# Mutational analysis of a minibinder against SecB

The target is preprotein translocase subunit SecB from a Candidatus Bathyarchaeota archaeon.

Target sequence: MISDEVRVDVKLFNLAGALTSEIQRDNLEPTFDVNVKLEEIEREVDEAAFKFTIVMETKPSVVRFDVNGVAEIYGKSEDIDKLLEVDPETKVPYLLKRIYQRIFVSIFLLSGVMNVPHPPPDLLFLSIKKAKEEKTEKTDEKV

Starting binder sequence: SFRDKFIEALEEQIKFLDKHNDDPELARELKKLLKALKAGKNLVIKIKMDENGFMEIIFEVEDQ

Predicted starting complex, target first:
């Protein structure tokens, strides 16, 4: 619709959480391990659809979140291609970063219902300039 | 309270989005929600299902 911007609409098929240990007190600050999957469903000139899966598990084990859905992307083919590129600093496609931001508040809501820690907004972001503070692969990431 | 924690989470997310400038539409939507919540409006959470089984979780505000 807007010619100069890429729009990403996220629809959820599944938003689930499960306790992986006894309920912990709020002063526990676990880290989240993230596993992601992105699969192209459809691609046209000015739109695309991708199936995604995002699994987040804590260390120490407190909670696991499972999120599945579809991202619908509207924009120029060149701009869609840019979203599909992998950020070399984080090893995560830019599209997945956009998806995560749009589901963050839903995960926050679920974590509140379950009375467990929520993942941070910057979970999928890393950059070279943060090397001193540590950021890497999702499996080695600390919050 | 949950309301206070939600406001803090929105502020953190908005700060992150503004820093990266990746999704300005989302940042605008979240800022509108945050402003209304700080003004004392009630948070309304709606879950809609379409005929294909997809869900949409909608965060809105309404007057008290």
């Amino acid at each position: 619709m807007i010619s100069d911007e890429v729009r990403v609409d996220v629809k959820l098929f599944n938003l689930a959480g499960a306790l992986t240990s006894e309920i912990q007190r709020d002063n526990l600050e676990p880290t989240f391990d993230v596993n992601v999957k992105l699969e192209e469903i459809e691609r046209e000139v000015d739109e695309a659809a991708f199936k995604f899966t995002i699994v987040m598990e804590t260390k120490p084990s407190v909670v696991r979140f499972d999120v599945n859905g579809v991202a619908e992307i509207y924009g120029k083919s060149e701009d869609i291609d840019k979203l599909l590129e992998v950020d070399p600093e984080t090893k995560v496609p830019y599209l997945l970063k956009r998806i995560y931001q749009r589901i963050f508040v839903s995960i926050f809501l679920l974590s509140g219902v379950m009375n467990v820690p929520h993942p941070p907004p910057d979970l999928l972001f890393l950059s070279i300039k943060k090397a001193k503070e540590e950021k890497t692969e999702k499996t080695d990431e600390k919050v | 309270s949950f309301r206070d924690k939600f406001i803090e989470a929105l502020e953190e997310q908005i700060k992150f989005l503004d820093k990266h400038n990746d999704d300005p539409e989302l940042a605008r939507e979240l800022k509108k929600l945050l402003k209304a919540l700080k003004a004392g409006k009630n948070l309304v959470i709606k879950i809609k299902m379409d005929e294909n089984g997809f869900m949409e979780i909608i965060f809105e505000v309404e007057d008290q």

All structures and outcomes are computed rather than measured, with each effect judged from a predicted interface.

Step 1. The binder with Phe54Leu/Val61Ala is predicted to outbind the starting design. On the binder's second strand, Phe54 lies against target Lys11, Leu12 and Val70; the smaller leucine exchanges Leu12 for Phe13. Position 61 makes no lasting contact before or after, and binder Asp23 loses its salt bridge to target Arg98. Leucine may fit this surface better, but neither mutation is tested alone. Both are kept in the template, the best design so far.

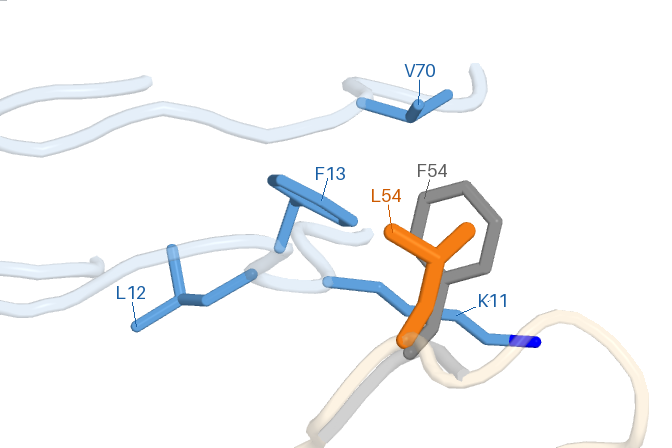
Phe54Leu, with the old side chain in gray, the new one in orange, and target Lys11, Leu12, Phe13 and Val70 in blue. Here and below, any dashes link polar atoms that lie close in one sampled model; the description keeps to bonds found in a majority of the models.

Step 2. The Ile45Val variant is compared with the template, and its predicted binding is judged about equivalent. Either side chain reaches target Leu109 from the binder's first strand, so the extra carbon of isoleucine appears dispensable. The template keeps Ile45.

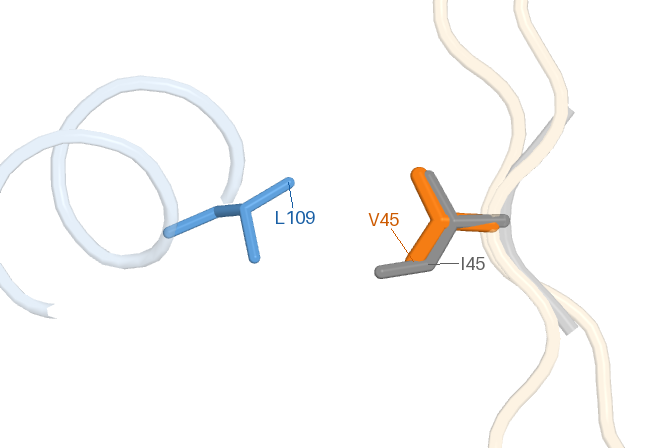
Ile45Val beside target Leu109.

Step 3. With Glu12Ala/Met55Lys, affinity is expected to decrease sharply. In the template, binder Glu12 rests on target Pro121, while binder Met55 forms a backbone hydrogen bond with target Leu12 and contacts both Leu12 and Asn14. The variant cannot be placed reliably on the target, so its contacts offer no explanation. A charge beside Leu12 may be costly, although the alanine could also contribute. Neither mutation is kept.

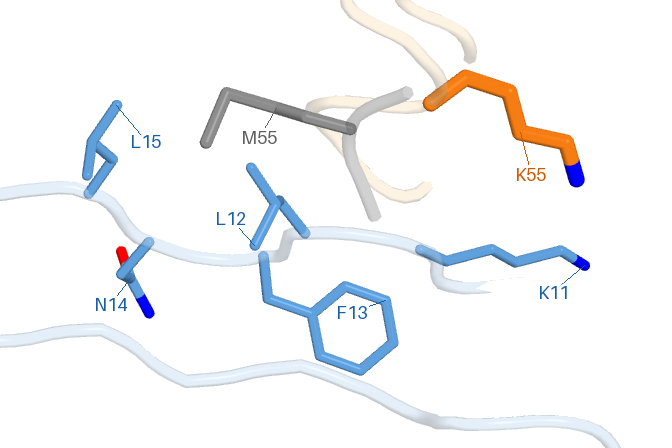
Met55Lys beside target residues Lys11 to Leu15.

Step 4. Given Glu29Ser/Phe59Tyr, modelled binding drops. Binder Tyr59 retains the contacts of phenylalanine with target Val105, Ser106 and Leu109 and adds hydrogen bonds to Ser106, while binder Phe6 also reaches Leu109. Ser29 gives up a marginal contact with target Arg102. The new hydrogen bonds may not repay the cost of removing water from the hydroxyl, or the lost negative charge may matter. The template is unchanged.

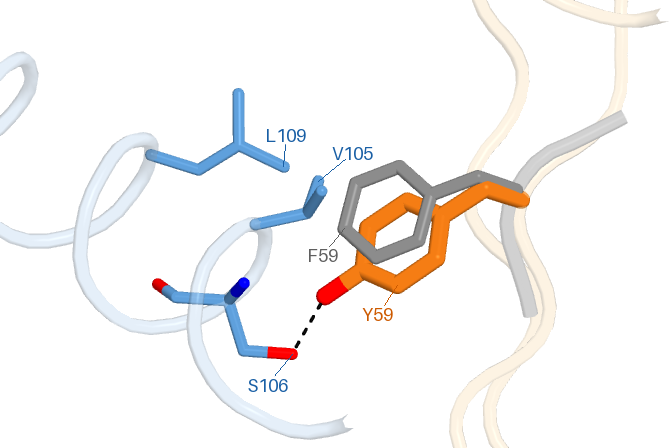
Phe59Tyr with target Val105, Ser106 and Leu109.

Step 5. The binder with Asp22Leu/Leu26Trp outbinds the template in the prediction. In the binder's loop, Asp22 offers a backbone hydrogen bond to target Arg98, whereas Leu22 lies against target Gln101 and Phe125. Trp26, on the second helix, preserves the contacts with target Gln101 and Arg102 and adds a hydrogen bond to the Gln101 backbone. Binder Asp23 also recovers its salt bridge to Arg98. Better nonpolar coverage and the indole's hydrogen-bond donor may both help, and the pair is carried forward.

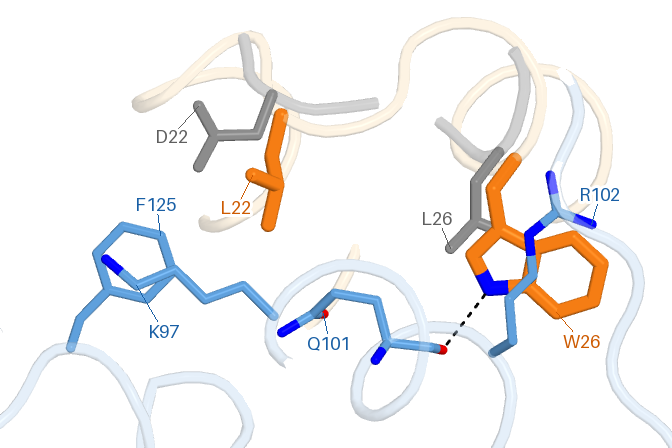
Asp22Leu/Leu26Trp with target Lys97, Gln101, Arg102 and Phe125.

Step 6. The predicted binding of the Ile57Tyr variant is judged far worse than the template's. Ile57, on the binder's second strand, only grazes target Leu12, Leu15 and Ser106. Tyrosine engages both leucines more fully, but binder Met55 no longer rests on Leu12. The large ring may crowd the place where binder and target strands pair, so light contact need not imply spare room. Ile57 stays.

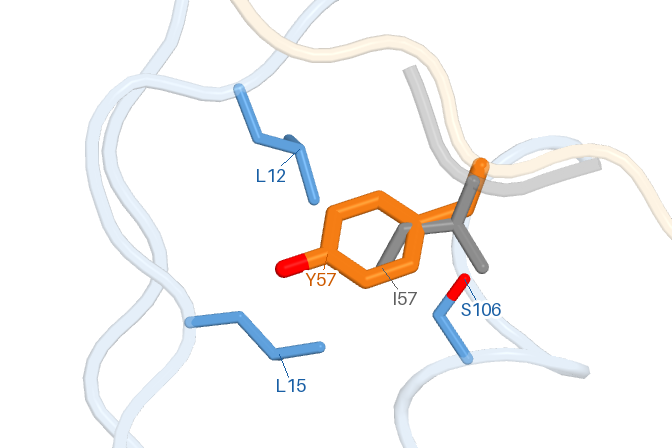
Ile57Tyr with target Leu12, Leu15 and Ser106.

Step 7. With Gln13Phe/Leu22Met, predicted affinity decreases greatly. Gln13, on the binder's first helix, hydrogen bonds to the backbone and side chain of target Gln101. Phenylalanine adds contact with target Val105 but cannot make these bonds. Binder Met22 trades target Gln101 for Lys97 and Arg98, and other contacts rearrange, with binder Phe2 leaving target Phe108. The lost hydrogen bonds are a plausible cause, though not an isolated one. Both mutations are discarded.

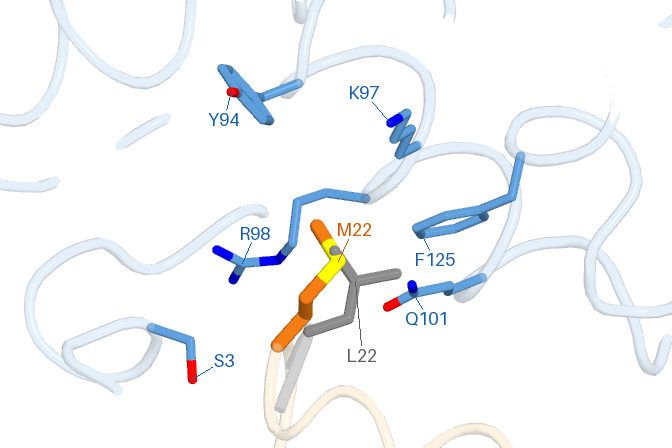
Leu22Met among target residues including Lys97, Arg98, Gln101 and Phe125.

Step 8. Given Phe2Met/Met55Lys, computed binding drops steeply. Binder Phe2 ordinarily covers target Phe108 and Leu109, but the variant's position is too uncertain for new contacts to be read. Met55Lys is shared with step 3, which ends the same way, so suspicion falls on the lysine, although it is never tested alone. The template stands.

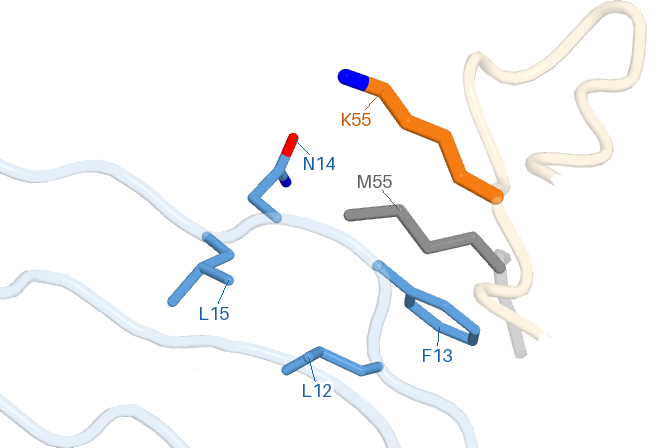
Met55Lys with target Leu12, Phe13, Asn14 and Leu15.

Step 9. The binder with Lys5Arg is predicted to roughly match the template. Both side chains are long and positively charged, and both only brush target Phe108, which suggests a peripheral role for this first-helix position. Lys5 is retained.

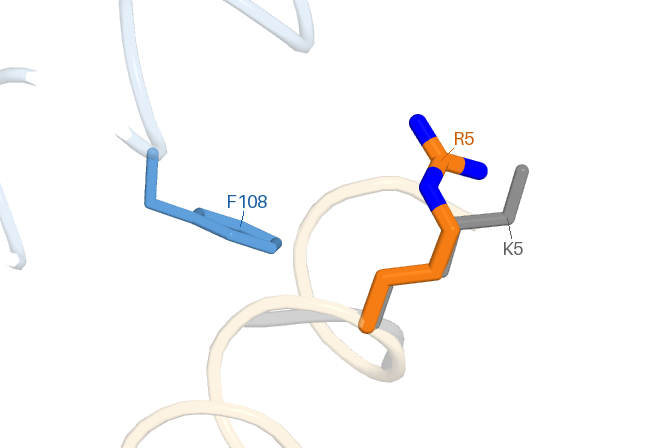
Lys5Arg beside target Phe108.

Step 10. The Gln13Ser/Ile45Tyr variant is judged far worse in predicted binding. Binder Ser13 still touches target Phe104 but loses the hydrogen bonds to Gln101 and the contact with Pro121, from which binder Glu12 also withdraws. Binder Tyr45 meets target Leu109, as isoleucine does. Serine is probably too short to replace glutamine, though the bulk of tyrosine may add to the penalty. Neither is adopted.

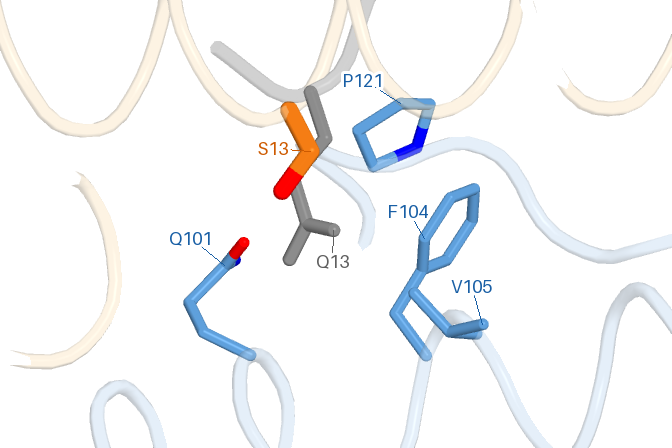
Gln13Ser with target Gln101, Phe104, Val105 and Pro121.

Step 11. With Asp23Tyr/Ile57Met, affinity is expected to fall a long way. Binder Asp23 forms salt bridges with target Arg98 and Arg102; tyrosine instead lies along Arg98 and Gln101 and hydrogen bonds to the Arg98 backbone. Binder Met57 makes firmer contact with target Leu15 and Ser106, while binder His20 and Leu22 lose target Phe125 and Gln101, respectively. The loss of charge pairing may be responsible, but so may the change at position 57, given step 6. The template is unchanged.

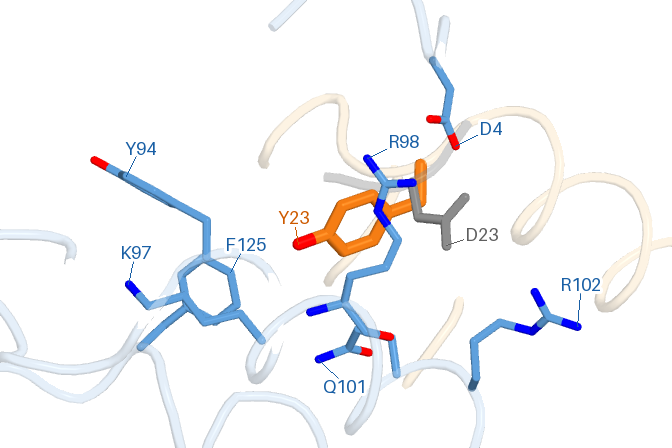
Asp23Tyr among target residues including Arg98, Gln101, Arg102 and Phe125.

Step 12. The binder with Gln13Asn/Trp26Leu is predicted to underperform the template by a wide margin. Asn13 keeps the amide on a shorter side chain and contacts only target Phe104. Leu26 remains against target Gln101 and Arg102 without the tryptophan's hydrogen bond, and binder Phe59 loses target Ser106. Both mutated positions thus stop hydrogen bonding to Gln101, a likely reason for the decline. Gln13 and Trp26 stay.

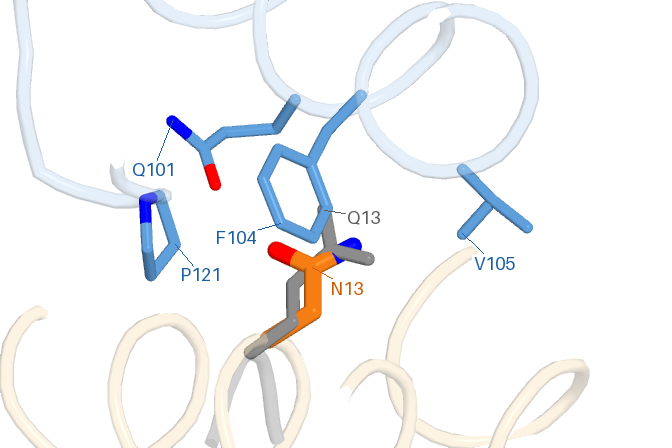
Gln13Asn with target Gln101, Phe104, Val105 and Pro121.

Step 13. Set against the template, the Met55Tyr variant is judged about equal in modelled binding. Tyrosine preserves the backbone hydrogen bond and packing with target Leu12, exchanges Asn14 for Phe13, and hydrogen bonds to the Leu15 backbone. Binder Glu56 also meets target Lys11. These additions bring no evident gain, suggesting that strand pairing and a largely nonpolar side chain suffice here. Met55 is retained.

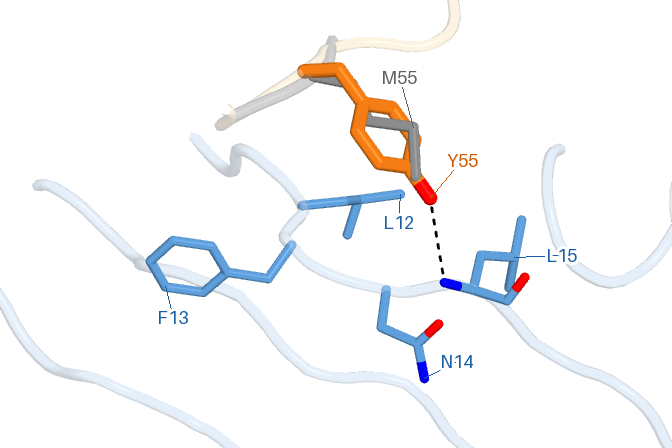
Met55Tyr with target Leu12, Phe13, Asn14 and Leu15.

Step 14. With Phe16Val, affinity is predicted to increase. On the binder's first helix, valine keeps the contacts with target Pro121, Asp122 and Phe125 but gives up Gln101, and binder Glu12 loosens from Pro121. The contacts alone do not explain the gain, though a smaller residue may relieve crowding near Gln101. Val16 enters the template.

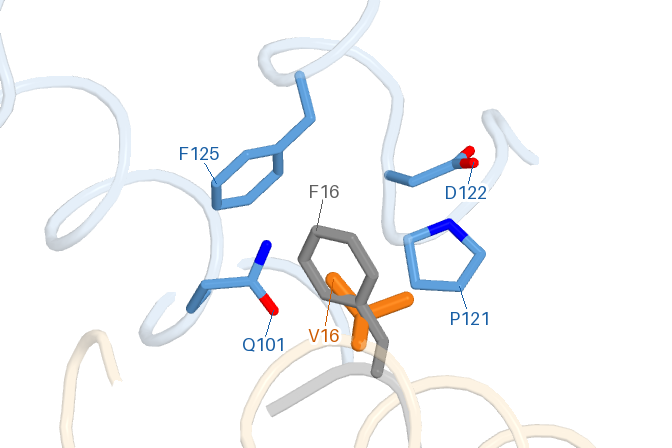
Phe16Val with target Gln101, Pro121, Asp122 and Phe125.

Step 15. Given Asp23Glu/Trp26Ile, predicted binding drops sharply. Binder Glu23 keeps the salt bridge to target Arg98 but not that to Arg102. Ile26 touches Arg102 but loses both packing and hydrogen bonding with target Gln101, and binder Leu22 leaves target Lys97. Either mutation could account for the result, since each removes a polar link to the target helix. Neither is kept.

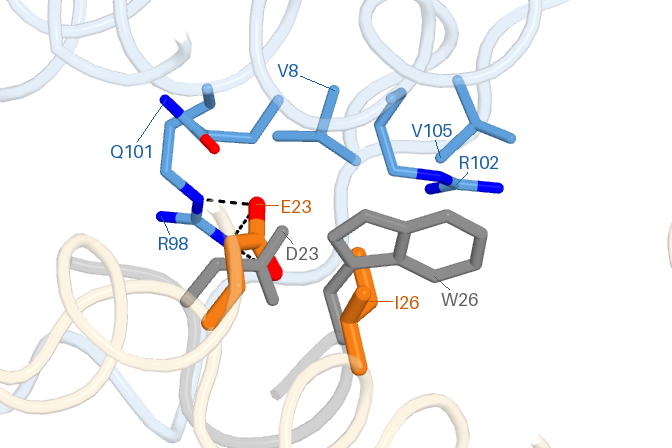
Asp23Glu/Trp26Ile among target residues including Arg98, Gln101, Arg102 and Val105.

Step 16. The binder with Lys5Arg/Glu12Ala is computed to bind about as well as the template. Before and after, binder positions 5 and 12 only skim target Phe108 and Pro121, respectively. This tolerance of Ala12 further implicates Met55Lys in step 3, although Glu12 makes closer contact in that earlier template. The mutations are not carried forward.

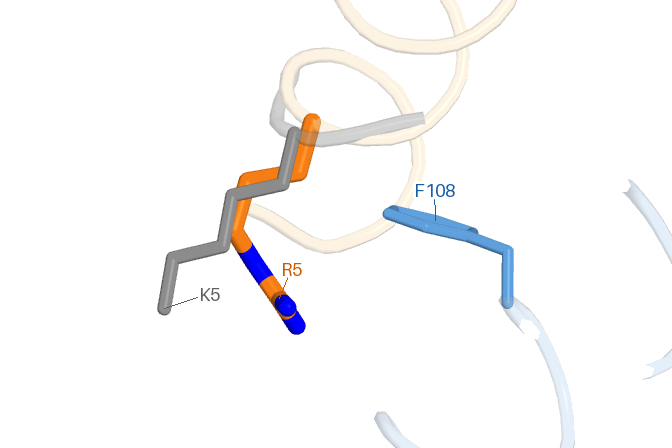
Lys5Arg with target Phe108.

The best design is the template from step 14, which carries Phe16Val/Asp22Leu/Leu26Trp/Phe54Leu/Val61Ala. It is predicted to bind far better than the starting design, and its interface is modelled with confidence.

Final binder sequence: SFRDKFIEALEEQIKVLDKHNLDPEWARELKKLLKALKAGKNLVIKIKMDENGLMEIIFEAEDQ

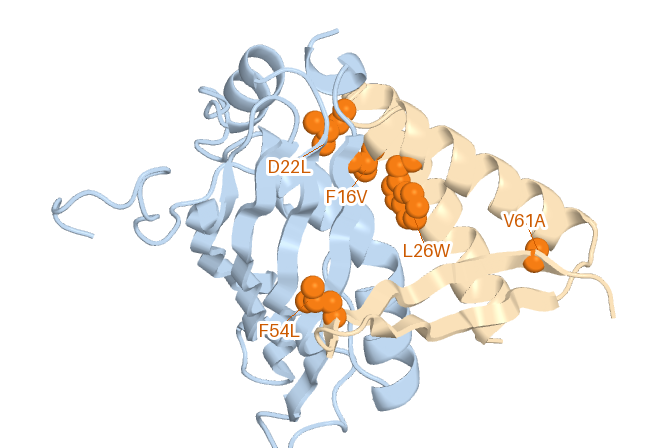
The final complex, with the target in pale blue, the binder in pale orange, and side chains that differ from the start as orange spheres.

The predictions favor a binder that surrounds target Gln101 with hydrogen-bond partners, here Gln13 and Trp26, and pairs Asp23 with target Arg98 and Arg102. Every variant replacing one of these binder residues fares far worse, though always alongside a second mutation. Nearby, aliphatic side chains appear to suit binder positions 16 and 22, against target Phe125. Binder Phe2, Phe6, Ala9, Ile45 and Phe59 cover the nonpolar face formed by target Phe104, Val105, Phe108 and Leu109, with valine equally acceptable at 45.

Along the target strand, the favored binder has Leu54, a salt bridge from Asp50 to target Lys11, and methionine or tyrosine at 55, paired through its backbone with target Leu12. Binder positions 5 and 12 appear more permissive. The predictions argue against tyrosine at binder position 57 and, less directly, against lysine at 55, tyrosine at 59, and shorter or aromatic replacements for Gln13.